# Fitting a nanobody to a mixed surface on a guanylyltransferase

A surface that mixes greasy and charged side chains poses a chemical problem. Covering nonpolar atoms releases water and generally helps association, but covering a polar group takes away its water and can be costly unless a new partner is supplied. The site examined here, on a probable molybdenum cofactor guanylyltransferase from Weeksellaceae, was such a surface, with leucines, prolines and phenylalanines lying among acids, bases and amides in helices and loops.

Target sequence: MKTYILSGGKSSRMGTDKGLVLLHQKPLVSYLIETLQNIAQEIKIIAHEPGYLNFNLPVIQDYYPEKGPLGGIFTALRDAKSDCLVISVDTPFISANHFIKMMEAHQENQLTLAFSDTKMYPLFGIYPHQIITQVEKSIQQNKLKLMDFLDGNSYQKVDFNFSMLEKMNINTFEELKTAEKILENGN

Starting nanobody: DVQLVESGGGLVQAGGSLGLSCAASGTILSLGLVGWYRQAPGKQREMVATSFSGRYIYYADSAKGRFTISRDNAKNTVYLQMNSLKPEDTAVYYCNYELYSLDGGKTEYWGQGTQVTVSS

Modelled complex:
Amino acid sequence: MKTYILSGGKSSRMGTDKGLVLLHQKPLVSYLIETLQNIAQEIKIIAHEPGYLNFNLPVIQDYYPEKGPLGGIFTALRDAKSDCLVISVDTPFISANHFIKMMEAHQENQLTLAFSDTKMYPLFGIYPHQIITQVEKSIQQNKLKLMDFLDGNSYQKVDFNFSMLEKMNINTFEELKTAEKILENGN
Amino acid sequence: DVQLVESGGGLVQAGGSLGLSCAASGTILSLGLVGWYRQAPGKQREMVATSFSGRYIYYADSAKGRFTISRDNAKNTVYLQMNSLKPEDTAVYYCNYELYSLDGGKTEYWGQGTQVTVSS
């Protein structure tokens, strides 16, 4: 399946590119790339920072810049011209088995979203190409809240039991240090 | 109080080689994205080669196969080896260091540049 890594962009703390932050001497995005490289058909990165060029993968800039996660999803659908998997650098430790389960659960033309402990992970999902016009309309109307868009669409849920590491959304220096310790202790 | 000091620029004949170095103080280069940019007269500054943790390396198309970025972490220094130089490589070469943090965003440092001139 064509797979698109979203860099996260401007969501927190002055719009830093979270995927380029180092954890255990490796950029966060590299953890996703290493997990996906043997299971994804194609991997592309949707980002603006030139630092993403360092991973020898295609880097695509948003077609509609500064439009939040819907902008990234539109860019992925436009490039893929098919259903595609979207994954955020915010959850860099999602395991290969979970990506495989998502791909196995997917039915053509169906929006498929990951859940764990009743929490939706909208940026771990398979987005059907057929919704591209609806996504574009939402962007053009400046309706940028991803949850509002998803509430207006039917979707298949895939339930997971994420480990502490897998569900870790790294947003602070302290969370980064916690993840570092887990990786050291987990071998 | 970060300082980046480039050295190794100069005049060289076409087909020749030149090595640049960038020594850092006030920061640790291995904690971020370090690289080389250049600016020719009348042109915009362009990325030449960058290194993330020494493991993830990028070269611009104009540099591939001719230039090599490397680093010495013990000396806190990054290098650019330039081979098979052409007159179009004539530019001021800048060392750049970018630190990405969750709390402070992107912090960016530049050296003052070193002139490279390639004569035909």

Residues are numbered sequentially along each chain, not by an antibody scheme. Structures and outcomes alike were computed rather than measured, with each change judged by comparing the modelled interfaces. In every round, a script altered the best design so far.

In the starting model, the binder's CDR2 loop lay against the target around Pro27 and Asn54. Its CDR3 loop reached the region of target Val21, Glu49 and Leu176.

## Round 1: L31P

The L31P change in CDR1 ranked lower than the starting design. The binder's Leu31 had only grazed target Leu22, yet with proline there the complex could not be placed with confidence. So light a contact hardly explained the loss. Proline restricts the backbone and lacks an amide hydrogen, so it may have disturbed the loop's shape. The change was dropped.

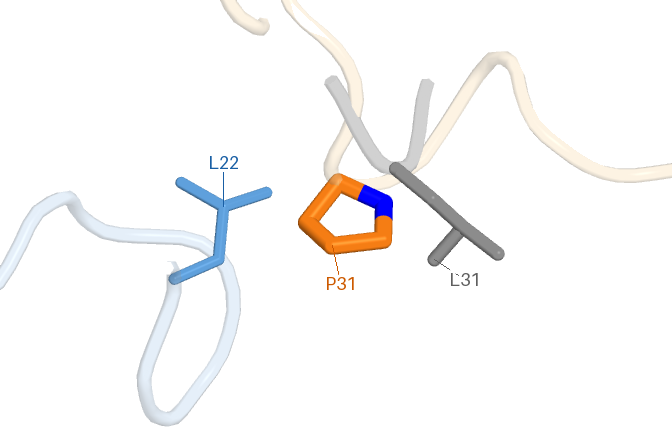
L31P near target Leu22, with the variant laid onto the earlier pose and the old side chain in gray, the new one in orange and the target in blue. Dashes in these pictures mark polar contacts in a single prediction; only those that persist from model to model count as bonds in the text.

## Round 2: Y56S

Y56S, in CDR2, was strongly disfavored by the calculation. The binder's Tyr56 had packed against target Pro27, Ser30, Asn54 and Phe55 while hydrogen bonding to Glu34. The serine variant had no reliable pose. Serine keeps a hydroxyl but has neither the reach nor the broad face of tyrosine, so it probably left this patch uncovered. Tyrosine stayed.

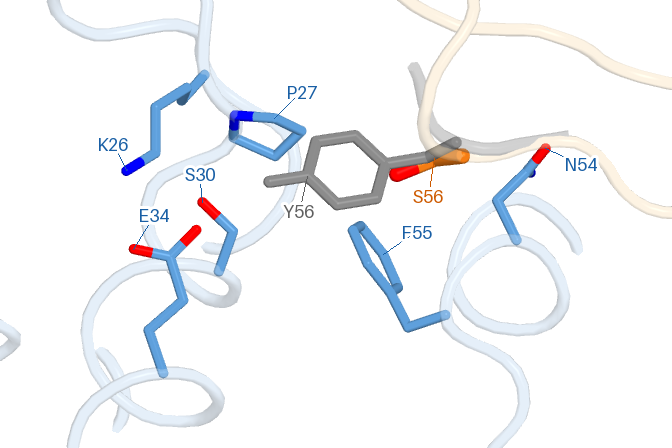
Y56S superimposed on the earlier pose, with target Pro27, Ser30, Glu34, Asn54 and Phe55.

## Round 3: G105F

With G105F in CDR3, the design ranked about level with the start. The binder's Gly105 had brushed target Thr16, and the phenylalanine made no lasting contact. Nearby, binder Tyr100 lost its packing on target Asp17, as did binder Leu102 on target Lys18, at no evident net cost. A large hydrophobic group apparently offered little when it had no surface to cover. The change was not kept.

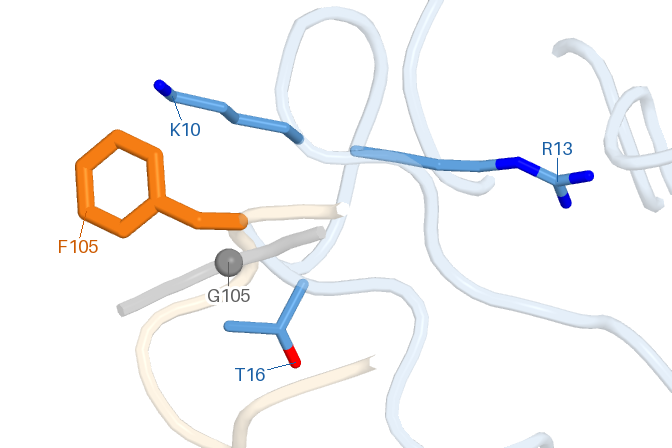
G105F with target Lys10, Arg13 and Thr16.

## Round 4: Y56N

Y56N came out far behind in the prediction. In place of the binder ring that had rested on target Pro27 and Phe55 stood a short polar amide, and no dependable binding geometry emerged. Asparagine can donate and accept hydrogen bonds, but like serine it supplies little nonpolar surface. Together the two results suggested that hydrogen-bonding ability could not substitute for the ring. The starting design remained the best so far.

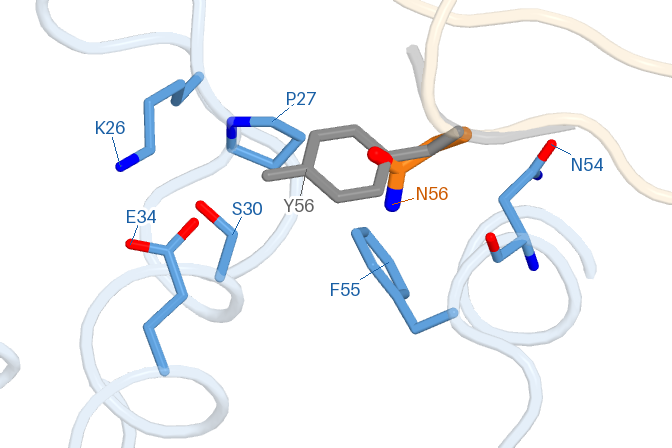
Y56N laid onto the earlier pose, beside target Pro27, Ser30, Glu34, Asn54 and Phe55.

## Round 5: T50R

The calculation heavily disfavored T50R, another CDR2 change. The binder's Thr50 had hydrogen bonded to target Asn54, and with arginine the model settled on no convincing arrangement. Arginine is much longer and carries a charge that is expensive to remove from water. It plausibly could not be accommodated where a compact threonine had met the target's helix. Threonine was retained.

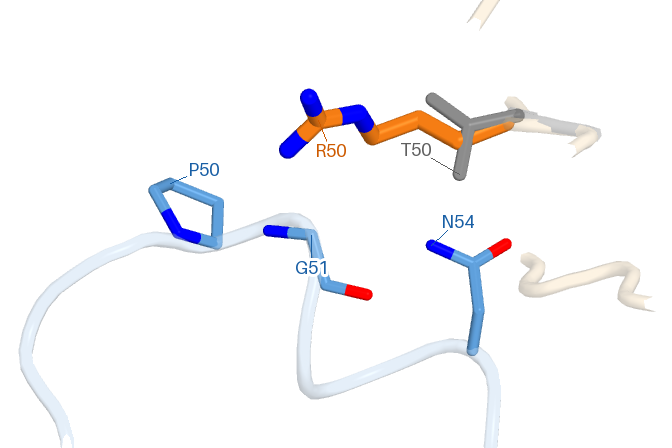
T50R overlaid on the earlier pose, near target Pro50, Gly51 and Asn54.

## Round 6: Y58S

Y58S, also in CDR2, ranked far below the best design so far. The binder's Tyr58 had packed on target Leu53 and Asn54 and made a backbone hydrogen bond to Asn54. The serine variant's placement was uncertain. A backbone bond does not in principle require a particular side chain, so the likelier cause was the loss of the ring lying against this helix. The change was discarded.

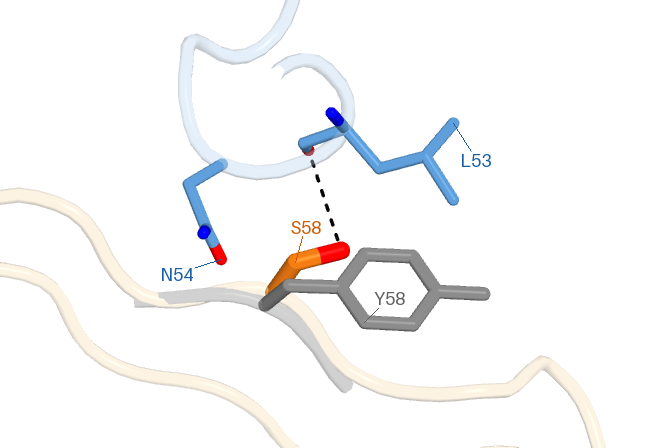
Y58S with target Leu53 and Asn54.

## Round 7: L102N

In CDR3, L102N fell far behind in the prediction. The binder's Leu102 had nestled among target Lys18, Val21, Asn171, Thr172 and Leu176, bridging parts of the chain that are distant in sequence. Asparagine yielded no trustworthy pose. Because the two side chains are similar in size, polarity was the probable problem: an amide gives up favorable contacts with water and gets little back from valine and leucine. Leucine stayed.

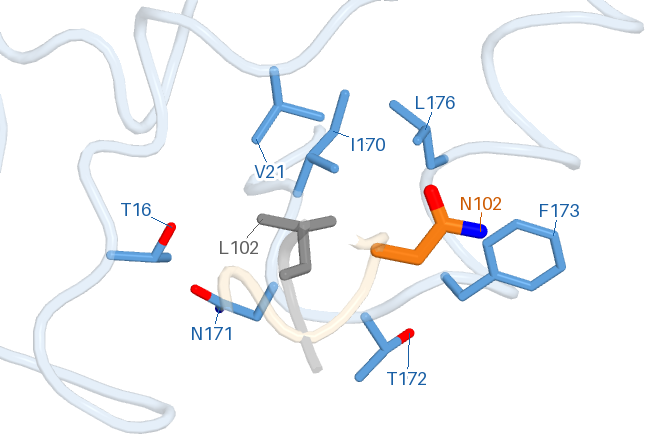
L102N placed on the earlier pose, among target Val21, Asn171, Thr172, Leu176 and their neighbors.

## Round 8: T50Q, Y56I and Y58L

Made together, T50Q, Y56I and Y58L ranked much lower. All three binder positions had touched target Asn54, and the variant could not be positioned reliably. Glutamine lengthened the polar side chain, while isoleucine and leucine replaced flat rings with branched hydrocarbon. Greasiness alone may not have reproduced the fit of the rings, but the loss could not be assigned to any one change. None was kept.

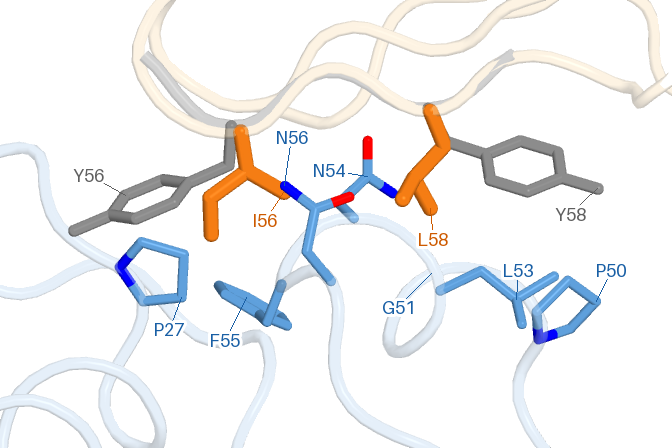
Y56I and Y58L laid onto the earlier pose, with target Pro27, Leu53, Asn54, Phe55 and nearby residues.

## Round 9: Y56F

Y56F was favored by the calculation. The binder's Phe56 kept the packing on target Pro27, Ser30, Asn54 and Phe55, while the hydrogen bond to Glu34 disappeared with the hydroxyl. Binder Tyr100 also lost its contact with target Asp17.

Read alongside serine and asparagine, this result pointed to the ring as the useful part of tyrosine. The hydroxyl's bond may not have repaid the cost of partly removing it from water. Y56F was carried forward in the new best design so far.

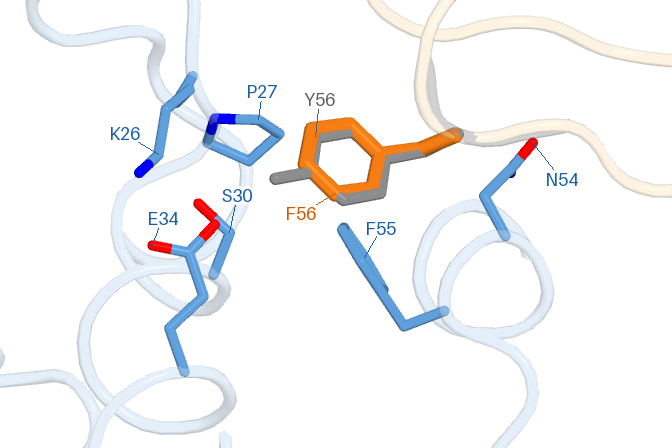
Y56F with target Pro27, Ser30, Glu34, Asn54 and Phe55.

## Round 10: G104E

Adding G104E in CDR3 put the design ahead in the prediction. The binder's Gly104 had skimmed target Thr16, and the glutamate only skimmed target Met14, forming no salt bridge. Meanwhile, binder Tyr100 regained its packing on target Asp17. The glutamate's own contacts did not explain the gain, although replacing a flexible glycine may have steadied the loop. G104E joined Y56F in the best design so far.

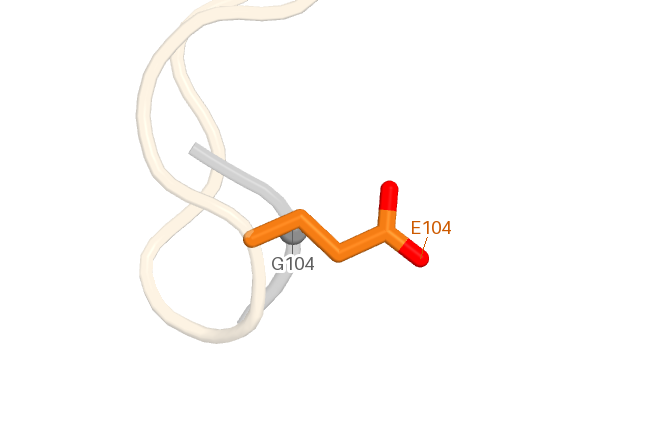
G104E, with no target residue close enough to be drawn.

## Round 11: G54D, R55K and T107N

The combination of G54D, R55K and T107N left the ranking essentially unchanged. Binder positions 54 in CDR2 and 107 in CDR3 had no persistent target contact before or after. The binder's Arg55 had sat near the similarly positive target Lys26, and lysine avoided that encounter without finding a partner.

Hydrogen bonds shifted as well. Binder Tyr58 gained a backbone bond to target Asn54, binder Thr50 and Phe56 lost theirs, and binder Ser53 lost its bond to the backbone of target Gln25. Any gains and losses seemed to cancel, and the set was not adopted.

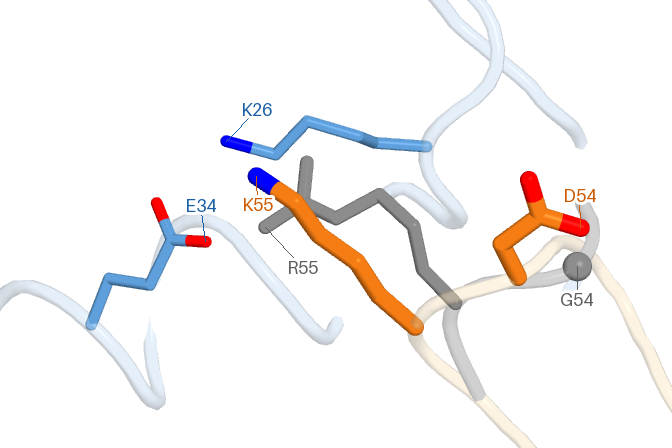
R55K and G54D with target Lys26 and Glu34.

## Round 12: L33F, F56W and L102V

A variant carrying L33F, F56W and L102V was disfavored by a wide margin. In CDR1, the binder's Leu33 had only lightly met target Gly51 and Asn54, whereas Phe33 packed on Leu20, Pro27, Asn54 and Phe55. Binder Trp56 held on to target Asn54 and Phe55 but lost Pro27 and Ser30, and binder Phe52 lost target Leu20 and Asn54. The smaller binder Val102 gave up target Asn171 and Leu176 and picked up Met14 and Phe173.

The enlarged rings may have competed for a surface that was already covered, and valine may have been too short for its cleft. These effects could not be separated, and all three changes were dropped.

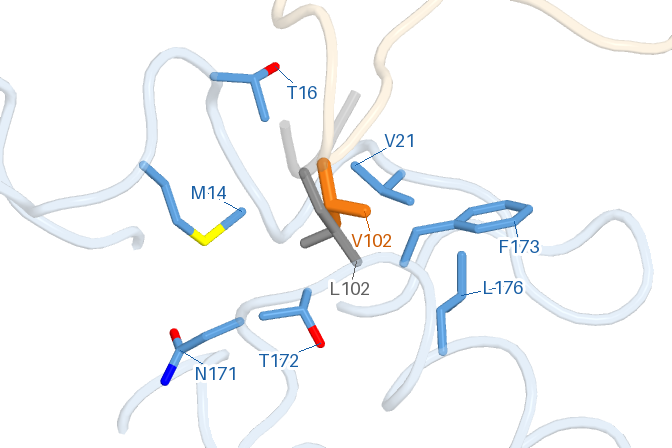
L102V with target Met14, Val21, Asn171, Thr172, Phe173 and Leu176.

## Round 13: F52W, F56Q and L102T

F52W, F56Q and L102T together came out far behind. The binder's Phe52, in CDR2, had covered target Leu20, Leu22, Pro27, Asn54 and Phe55, and the variant produced no credible pose. Tryptophan added bulk there, while glutamine and threonine brought polar groups to binder positions 56 and 102. The outcome agreed with the earlier polar replacements at those positions, so it said little about tryptophan itself. The best design so far was unchanged.

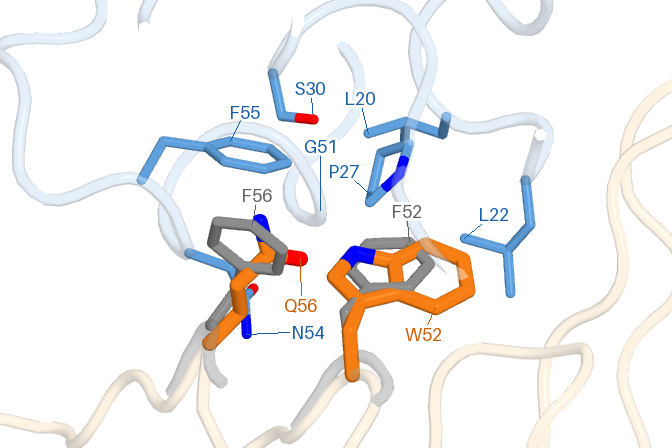
F52W and F56Q superimposed on the earlier pose, with target Leu20, Leu22, Pro27, Asn54 and Phe55.

## Round 14: G54D, R55K and E98I

G54D, R55K and E98I ranked higher than the best design so far. In CDR3, the binder's Glu98 had lain close to target Glu49, pairing two negative charges. Isoleucine removed that pairing without making a steady contact of its own. Binder Lys55 escaped target Lys26 and this time formed a salt bridge with target Glu34, while binder Asp54 still had no regular partner. The CDR2 hydrogen bonds shifted as they had in round 11.

That round shared G54D and R55K and brought no gain, which suggested that relieving the repulsion at binder position 98 mattered. However, E98I was never tried alone, and the variants also differed in T107N and in the salt bridge. All three changes were carried forward.

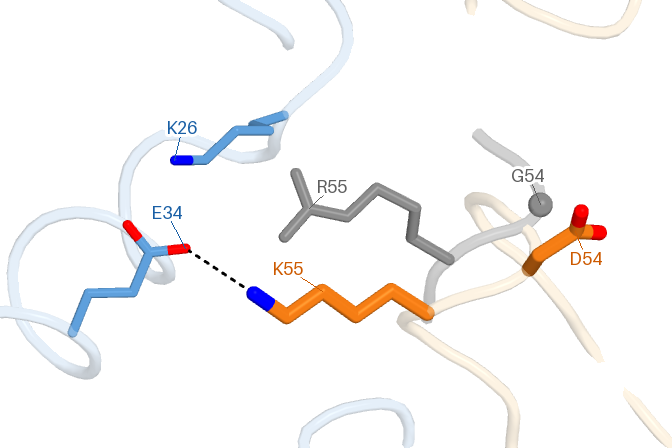
R55K and G54D beside target Lys26 and Glu34.

## Round 15: Y100F, L102F and K106E

The CDR3 changes Y100F, L102F and K106E were sharply disfavored. Binder Phe100 kept target Leu20 and Val21 but lost the tyrosine's packing on Asp17 and Glu49, along with its hydrogen bond to Glu49. Binder Phe102 kept the leucine's contacts and spread onto target Lys18, Ile170 and Phe173. At binder position 106, a salt bridge to target Glu49 became a repulsion, although the new glutamate paired with target Lys10 and made a backbone hydrogen bond with Gly15.

The new contacts did not rescue the design. Leaving target Glu49 without its partners and beside another acid was a plausible cause, though no change was isolated. None was kept.

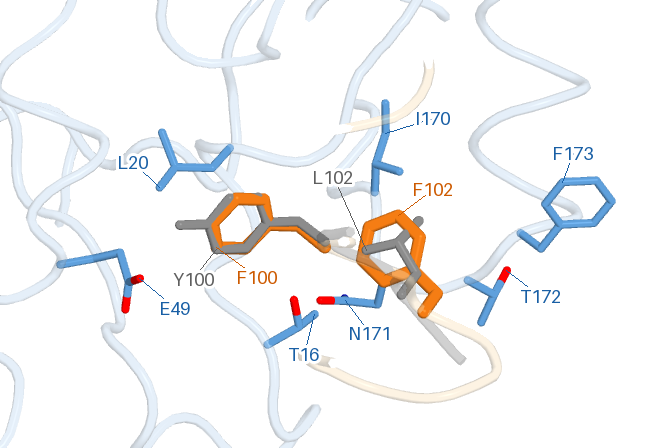
L102F and Y100F with target Leu20, Glu49, Ile170, Asn171, Thr172 and Phe173.

## What this target wants from a binder

The best design overall came from round 14 and carried G54D, R55K, Y56F, E98I and G104E. It ranked far above the start, and its interface was predicted with confidence.

Final nanobody: DVQLVESGGGLVQAGGSLGLSCAASGTILSLGLVGWYRQAPGKQREMVATSFSDKFIYYADSAKGRFTISRDNAKNTVYLQMNSLKPEDTAVYYCNYILYSLDEGKTEYWGQGTQVTVSS

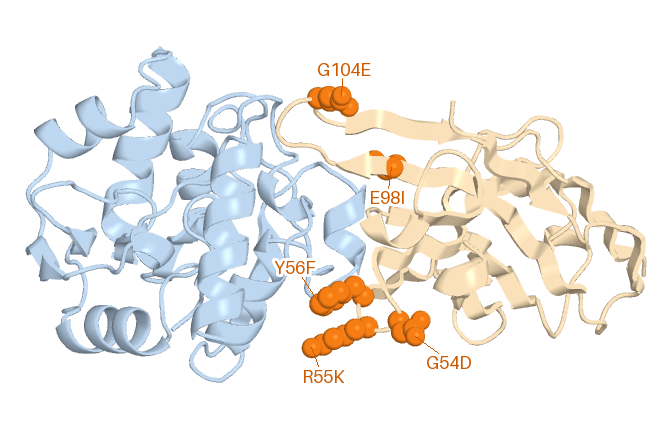
The whole final complex, with the target in pale blue, the binder in pale orange and side chains that differ from the start as orange spheres.

The predictions favored an aromatic face on the binder's CDR2: Phe52 over target Leu20, Leu22 and Pro27, Phe56 against target Pro27 and Phe55, and Tyr58 along target Leu53 and Asn54. At binder position 56, phenylalanine was preferred to tyrosine. Beside these rings, the compact binder Thr50 hydrogen bonded to target Asn54, and framework Met47 rested on target Pro50. In CDR3, the predictions favored keeping the nonpolar Leu102 between target Val21 and Leu176.

Around that packing, the preferred design matched the target's acids. Binder Tyr100 and Lys106 engaged target Glu49, binder position 98 was uncharged, and binder Lys55 paired with target Glu34, though these features were not tested singly. Glutamate at binder position 104 was also favored, for reasons that remained unclear.

The calculations argued against small polar side chains at binder positions 56, 58 and 102, arginine at 50 and proline at 31. With less certainty, they also argued against acids facing target Glu49 and against enlarging rings over surface that was already covered.